Side-chain chemistry at an antibody interface with a START-like domain

A binder to this site on the START-like domain-containing protein faces a mixed chemical problem. The site consists mostly of strands, where aliphatic side chains and backbone polar groups lie among lysines, an arginine and a glutamate. Covering such a surface displaces water, which is favorable over hydrocarbon but costly wherever a charge or hydrogen-bonding group is left without a partner.

Target sequence: MSEKVQFTLEYEVKSSPRILYSFISEPNGLAQWFADEVHYRDQVYSFKWDDGEEKKAKKVLAKENKQIRFAWLDGDEGYYFDMEISKDELTNDVALIITDFSRQENLKDRQLIWDNQIDTLLSVVGA

Starting antibody Fv: VH: QITLKESGPTLVKPTQTLTLTCTFSGFSLNTPDIGVSWIRQPPGKALEWLASIFYNDFKDYNPSLKSRLTVTKDTSKNQVVLTMTNMDPVDTATYYCARGDLYILDYWGQGTLVTVSS VL: DIQMTQSPSSLSTSVGDRVTITCRASQDIRDDVAWYQQKPGKAPKLLIYDATKLQSGVASRFSGSGSGTDFTFTISSLQPEDVATYFCQQDKNPPLTFGQGTKLEIK

Co-folded model of the target and the binder:
Amino acid sequence: MSEKVQFTLEYEVKSSPRILYSFISEPNGLAQWFADEVHYRDQVYSFKWDDGEEKKAKKVLAKENKQIRFAWLDGDEGYYFDMEISKDELTNDVALIITDFSRQENLKDRQLIWDNQIDTLLSVVGA
Amino acid sequence: QITLKESGPTLVKPTQTLTLTCTFSGFSLNTPDIGVSWIRQPPGKALEWLASIFYNDFKDYNPSLKSRLTVTKDTSKNQVVLTMTNMDPVDTATYYCARGDLYILDYWGQGTLVTVSS
Amino acid sequence: DIQMTQSPSSLSTSVGDRVTITCRASQDIRDDVAWYQQKPGKAPKLLIYDATKLQSGVASRFSGSGSGTDFTFTISSLQPEDVATYFCQQDKNPPLTFGQGTKLEIK
Repeated sequence: MSEKVQFTLEYEVKSSPRILYSFISEPNGLAQWFADEVHYRDQVYSFKWDDGEEKKAKKVLAKENKQIRFAWLDGDEGYYFDMEISKDELTNDVALIITDFSRQENLKDRQLIWDNQIDTLLSVVGA
Repeated sequence: QITLKESGPTLVKPTQTLTLTCTFSGFSLNTPDIGVSWIRQPPGKALEWLASIFYNDFKDYNPSLKSRLTVTKDTSKNQVVLTMTNMDPVDTATYYCARGDLYILDYWGQGTLVTVSS
Repeated sequence: DIQMTQSPSSLSTSVGDRVTITCRASQDIRDDVAWYQQKPGKAPKLLIYDATKLQSGVASRFSGSGSGTDFTFTISSLQPEDVATYFCQQDKNPPLTFGQGTKLEIK
């Protein structure tokens, strides 16, 4: 496999950090926007999509209401995705900052996938 | 009472492989978010993080040393083992193991000085 | 990698004085800073985590402040047993990185 490069995306989210964190850290929260099914068993997260894709990850960094990182298993070891919550003290705007990895030629496709997933998250958080 | 203790050789020749064992008590490496980290300190210099291994068997390595490092655990023996290949005199340091809530290192072993000399 | 720069490198002051040590991160690390005390020949001891939170069993004369890139560690009234080297450490992103240390001595 060719080497993947890191990229970062930022999205404004109309939500408190506490509420947003529950949707990015808990299996039942992630299942509402990130994947179609999310299971947590034996300290491993399993993400399943309706196209039959399944990916597994371990939680490797967690700061309550601030950040969570999932390290991939099964062929993508060494890569992860990371979600950080940032709150602007002046405006109280909340941002979700995503760090992910992809081959250079696939970066735009990965961004579009994140855009669609985040659109769902924004609608679910009630926006 | 949480304790950690490092054990292994104190003198290693250049090119040899160092194997250090961290034996701990008072906590379980099966507890969520708990990990054990290896940190070294060359004489008179800053601390340098080497590797961590966590409750879920996730392993994390300092990228500058990753090709030389392996960390493993045996939770039934309350042990974590660090292996570092191709030792060089610049690797002379006191090696510590430490418990962490992920990367917050709240309990440290006493350290073991490893000298790398021809 | 996130670099942690401490100031000063050494400090000599009197019992009862207020001690201030600073640490600067090369990028925004929120409040993900820990402070450690290391006495000669001993392992580091965690004093402060998350920039401001006092570890259990640590004396209340120790405190921390700051967020973002600039962090301060304070001893409100220096005691003889506080002679040590003090280190900051970031835990926002691996690799974990430590400041170079501040050696604190009593005049």

Numbering runs sequentially along each chain. Antibody residues are marked heavy or light, and all others belong to the target. Every structure and outcome in this ranked series is computed, and none has been checked by experiment. Each mutant is built on the working design, the best so far, and compared with it.

1. Light P94A replaces a CDR-L3 proline that only grazes target R69. Computed binding goes down, so proline stays. The mutant cannot be placed reliably on the target. So marginal a contact hardly explains the loss, though the ring may help shape the loop.

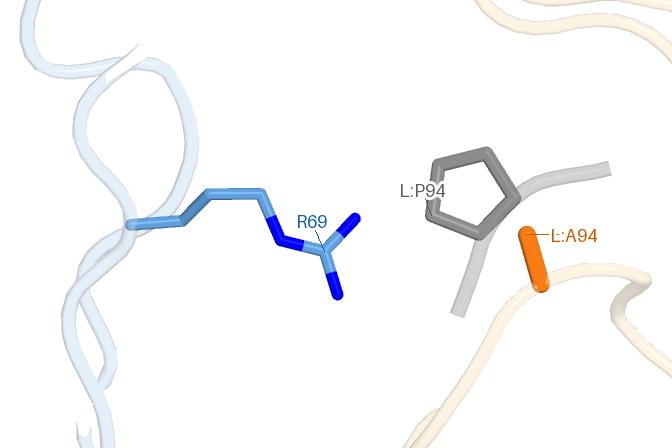
Light P94A beside target R69, with the old side chain gray, the new one orange and the target blue. Only one of the repeated predictions is pictured each time, with dashes for its possible hydrogen bonds; the text follows the consensus of the predictions, so the two can differ.

2. Heavy D33A removes a CDR-H1 carboxylate that forms a salt bridge with target K59. The mutant is predicted to bind more weakly and is set aside. Its position is uncertain, but losing the charge pair is a plausible cause.

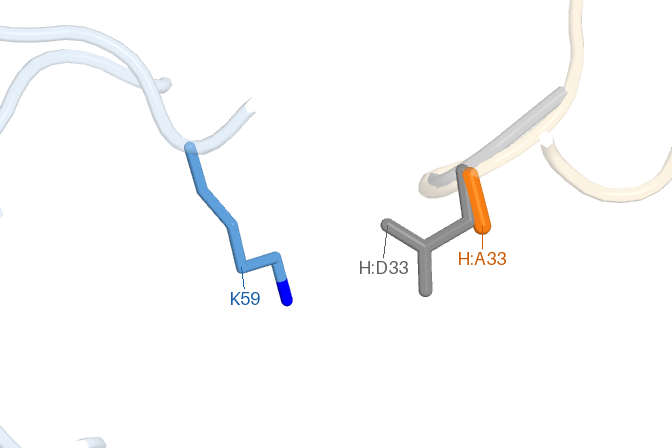
Heavy D33A, laid onto the earlier design's pose, near target K59.

3. Heavy L102N puts an amide in place of a CDR-H3 leucine resting against target L61 and A62. Computed binding rises sharply, and this becomes the working design. Asparagine still touches L61 and hydrogen-bonds to the A62 backbone. Elsewhere, light D32 and light D50 gain salt bridges with K66, and light D91 gains a backbone hydrogen bond with K63. Satisfying the strand's backbone may seat both chains better.

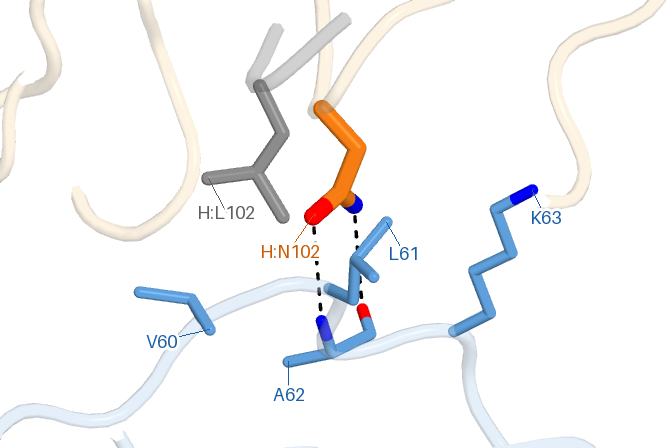
Heavy L102N with target V60, L61, A62 and K63.

4. Heavy N56K + light D50E alters both chains. The CDR-H2 asparagine lies against target Q43 and K58 and makes backbone-mediated hydrogen bonds with K58 and K59, while the CDR-L2 aspartate pairs with K66. Predicted binding is far weaker, and neither substitution is kept. No dependable structure emerges. The new lysine may be repelled by the target's lysines, but the two effects cannot be separated.

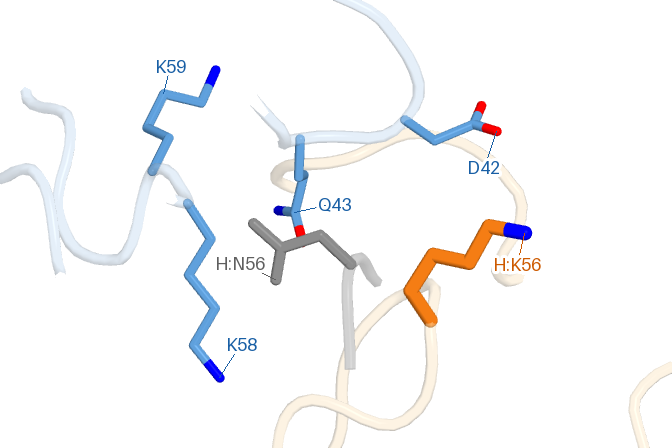
Heavy N56K with target D42, Q43, K58 and K59.

5. Heavy Y103R + light R30K replaces a CDR-H3 tyrosine touching target L61 and a CDR-L1 arginine that pairs with E84, hydrogen-bonds to Q67 and sits near the like-charged K63. Computed binding falls, leaving the working design unchanged. Heavy R103 bonds to the V60 backbone but gives up L61. Light K30 keeps E84 but loses Q67, and light D91 loses its backbone bond with K63. Either substitution could be responsible.

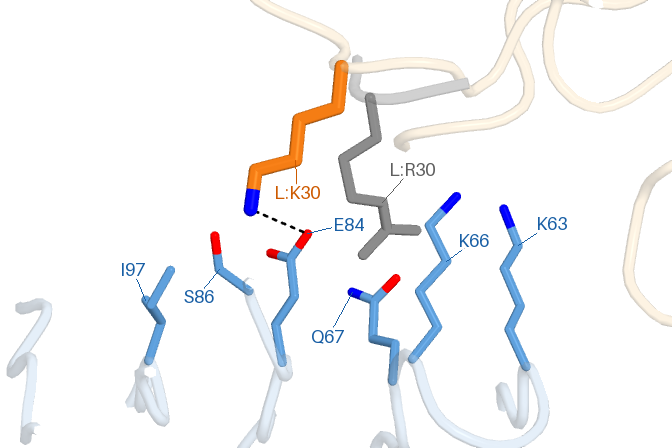
Light R30K among target residues including K63, Q67 and E84.

6. Heavy N56T changes only the asparagine that meets target Q43, K58 and K59. The mutant is predicted to bind much more weakly and is dropped. Its contacts cannot be assigned with confidence. Threonine is polar too, but its branched shape probably disturbs the local hydrogen-bond geometry.

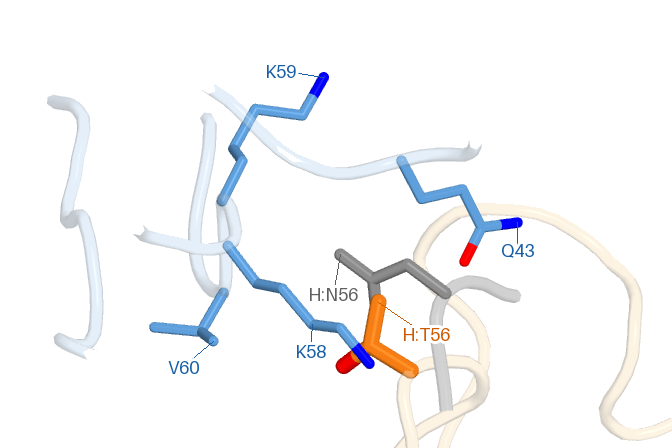
Heavy N56T with target Q43, K58, K59 and V60.

7. Light R30Y exchanges the arginine that engages target E84 and Q67 for a neutral aromatic residue. Computed binding drops steeply, and arginine is retained. The bound arrangement is unresolved, although a lost salt bridge and a poorly accommodated ring could both contribute.

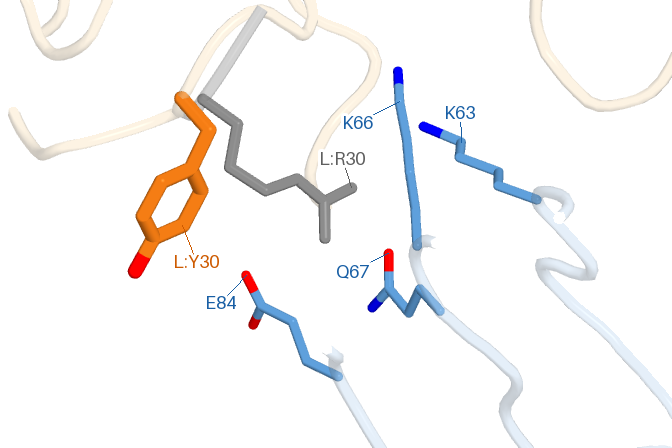
Light R30Y, laid onto the earlier design's pose, with target K63, K66, Q67 and E84.

8. Heavy F54L shrinks a CDR-H2 phenylalanine that has no consistent contact with the target. Predicted binding tightens, and the substitution joins the working design. Leucine settles against target V60, while heavy N102 gains contact with K63. The smaller, more flexible side chain seems to fit where the ring does not.

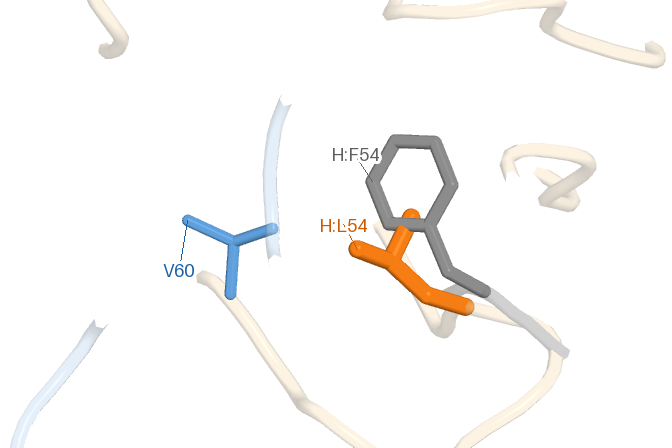
Heavy F54L beside target V60.

9. Heavy D60F + light K92R replaces a CDR-H2 aspartate lacking a stable target partner and a CDR-L3 lysine paired with target E84. Computed binding goes up, and both are carried forward. Heavy F60 meets target V60, and light R92 keeps the salt bridge while adding a backbone hydrogen bond with R69. Heavy F58 now reaches target K58 and L73, and heavy Y103 bonds to the V60 backbone. Light R30 no longer crowds the like charges of K63 and K66, though heavy N102 loses L61. Wider nonpolar burial and improved polar contacts may both help, but neither substitution is tested alone.

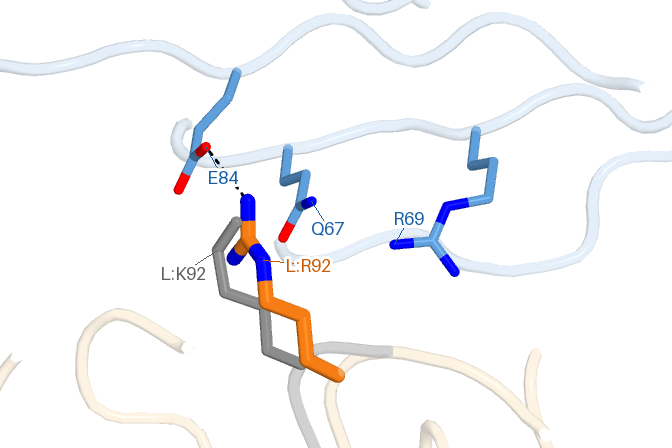
Light K92R with target Q67, R69 and E84.

10. Heavy F58L replaces the CDR-H2 ring spanning target K58, V60, A71 and L73. This mutant is predicted to bind more weakly and is not kept. Leucine holds the other contacts but misses L73, suggesting that reach matters here. A salt bridge gained between light D91 and K63 evidently does not compensate.

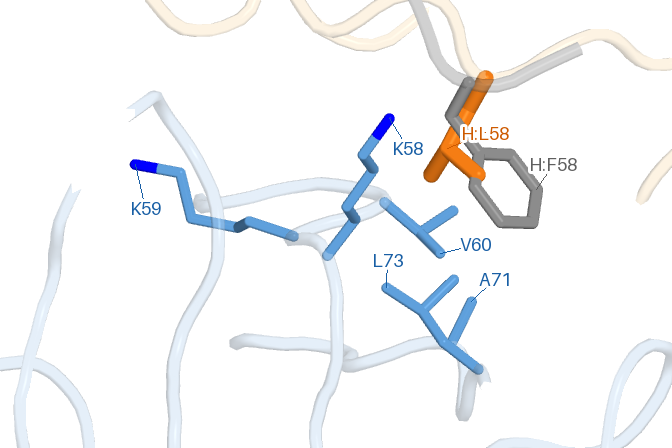
Heavy F58L with target K58, V60, A71 and L73.

11. Heavy N102V removes the amide that bonds to the target A62 backbone and leans on K63. Computed binding declines, so asparagine remains. Valine touches L61 without making the hydrogen bond, and heavy F58 loses L73. Since leucine also ranks below asparagine, the position appears to reward hydrogen bonding over nonpolar contact.

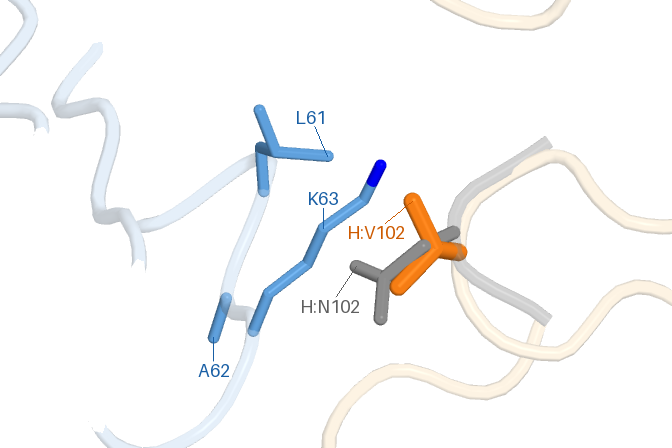
Heavy N102V with target L61, A62 and K63.

12. Heavy F58G deletes the side chain covering target K58, V60, A71 and L73. Weaker binding is predicted, and the working design stands. Glycine merely brushes K58, presumably leaving nonpolar surface uncovered and the loop more mobile.

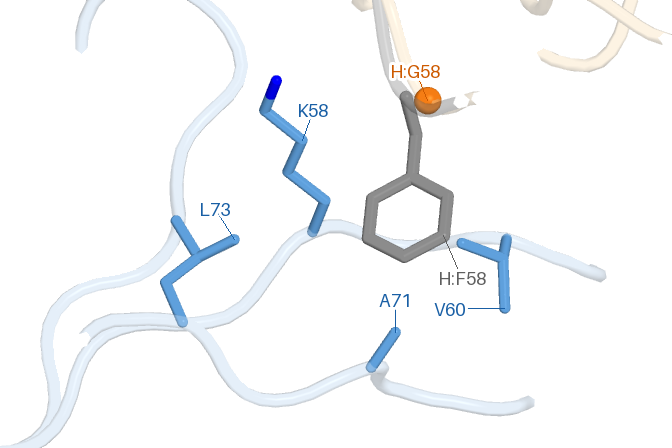
Heavy F58G with target K58, V60, A71 and L73.

13. Heavy F58N + light N93L replaces the same ring along with a CDR-L3 asparagine hydrogen-bonded to target R69. Computed binding goes down, and the pair is discarded. Heavy N58 contacts only V60, light L93 trades the hydrogen bond for packing against R69 and Y80, and light D91 pairs with K63. Losing the ring would fit the other heavy F58 mutants, but the light substitution may contribute.

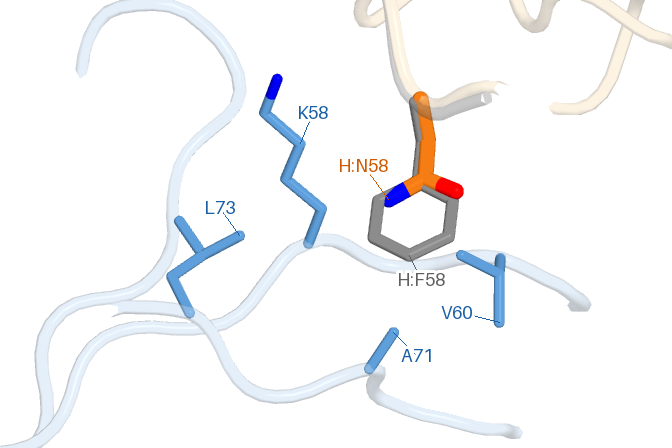
Heavy F58N with target K58, V60, A71 and L73.

14. Heavy N56Y + light D32E enlarges both the asparagine at target Q43, K58 and K59 and a CDR-L1 aspartate paired with K63. The mutant is predicted to bind far more weakly, and neither change is adopted. No trustworthy placement results. Every mutant lacking heavy N56 fares similarly, which points toward the tyrosine without clearing the glutamate.

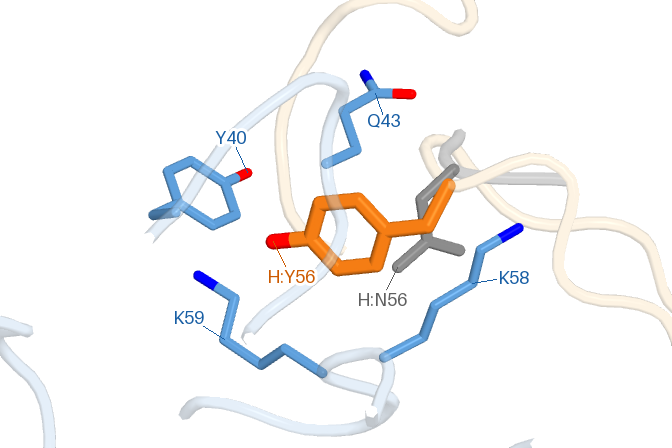
Heavy N56Y, laid onto the earlier design's pose, with target Y40, Q43, K58 and K59.

15. Light D32S removes that aspartate's charge opposite target K63. Computed binding is essentially unchanged, and the working design keeps aspartate. Serine makes only faint contact with K63, but light D91 forms a salbridge-type charge pair with the lysine, which may offset the loss.

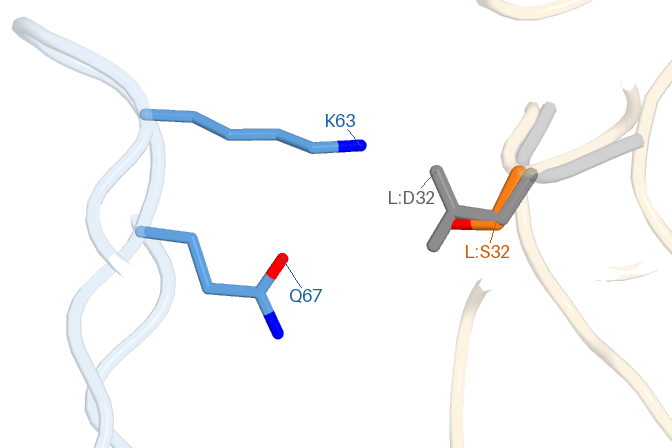
Light D32S with target K63 and Q67.

16. Light N93Q lengthens the amide that hydrogen-bonds to target R69. Predicted binding stays about level, so asparagine is retained. Glutamine only skims R69 and Y80, implying that the original hydrogen bond contributes little.

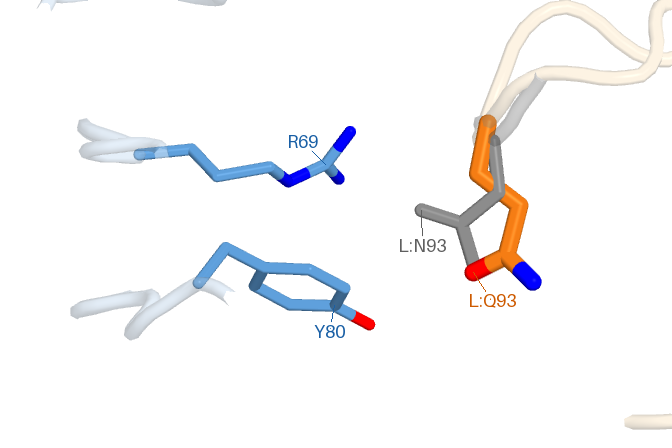
Light N93Q with target R69 and Y80.

The best design overall is mutant 9, carrying heavy F54L + heavy D60F + heavy L102N + light K92R. It is predicted to bind far more tightly than the start, and its interface is modelled with confidence.

Final sequences: VH: QITLKESGPTLVKPTQTLTLTCTFSGFSLNTPDIGVSWIRQPPGKALEWLASILYNDFKFYNPSLKSRLTVTKDTSKNQVVLTMTNMDPVDTATYYCARGDNYILDYWGQGTLVTVSS VL: DIQMTQSPSSLSTSVGDRVTITCRASQDIRDDVAWYQQKPGKAPKLLIYDATKLQSGVASRFSGSGSGTDFTFTISSLQPEDVATYFCQQDRNPPLTFGQGTKLEIK

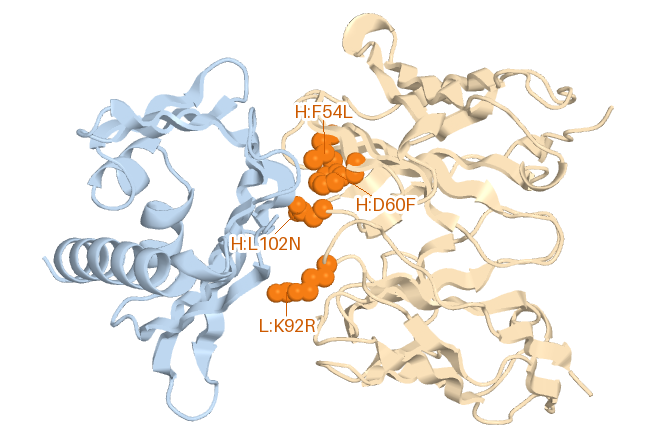
The final complex, with the target pale blue, the antibody pale orange and side chains that differ from the start as orange spheres.

The predictions favor a heavy chain that combines backbone hydrogen bonding with nonpolar coverage. Asparagine suits heavy 56, beside target K58 and K59, and heavy 102, beside A62. Around target V60, they favor leucine at heavy 54 and a phenylalanine at heavy 58 that extends to L73. Phenylalanine at heavy 60 joins this cluster, although its support comes only in combination with light R92.

They also favor complementary charges, with heavy D33 opposite target K59 and light R30 and light R92 opposite E84. Light 32 tolerates serine and light 93 glutamine. The changes to avoid, on computed binding, are above all replacing heavy N56 or putting tyrosine at light 30, together with aliphatic residues at heavy 102, smaller residues at heavy 58, and alanine at heavy 33 or light 94.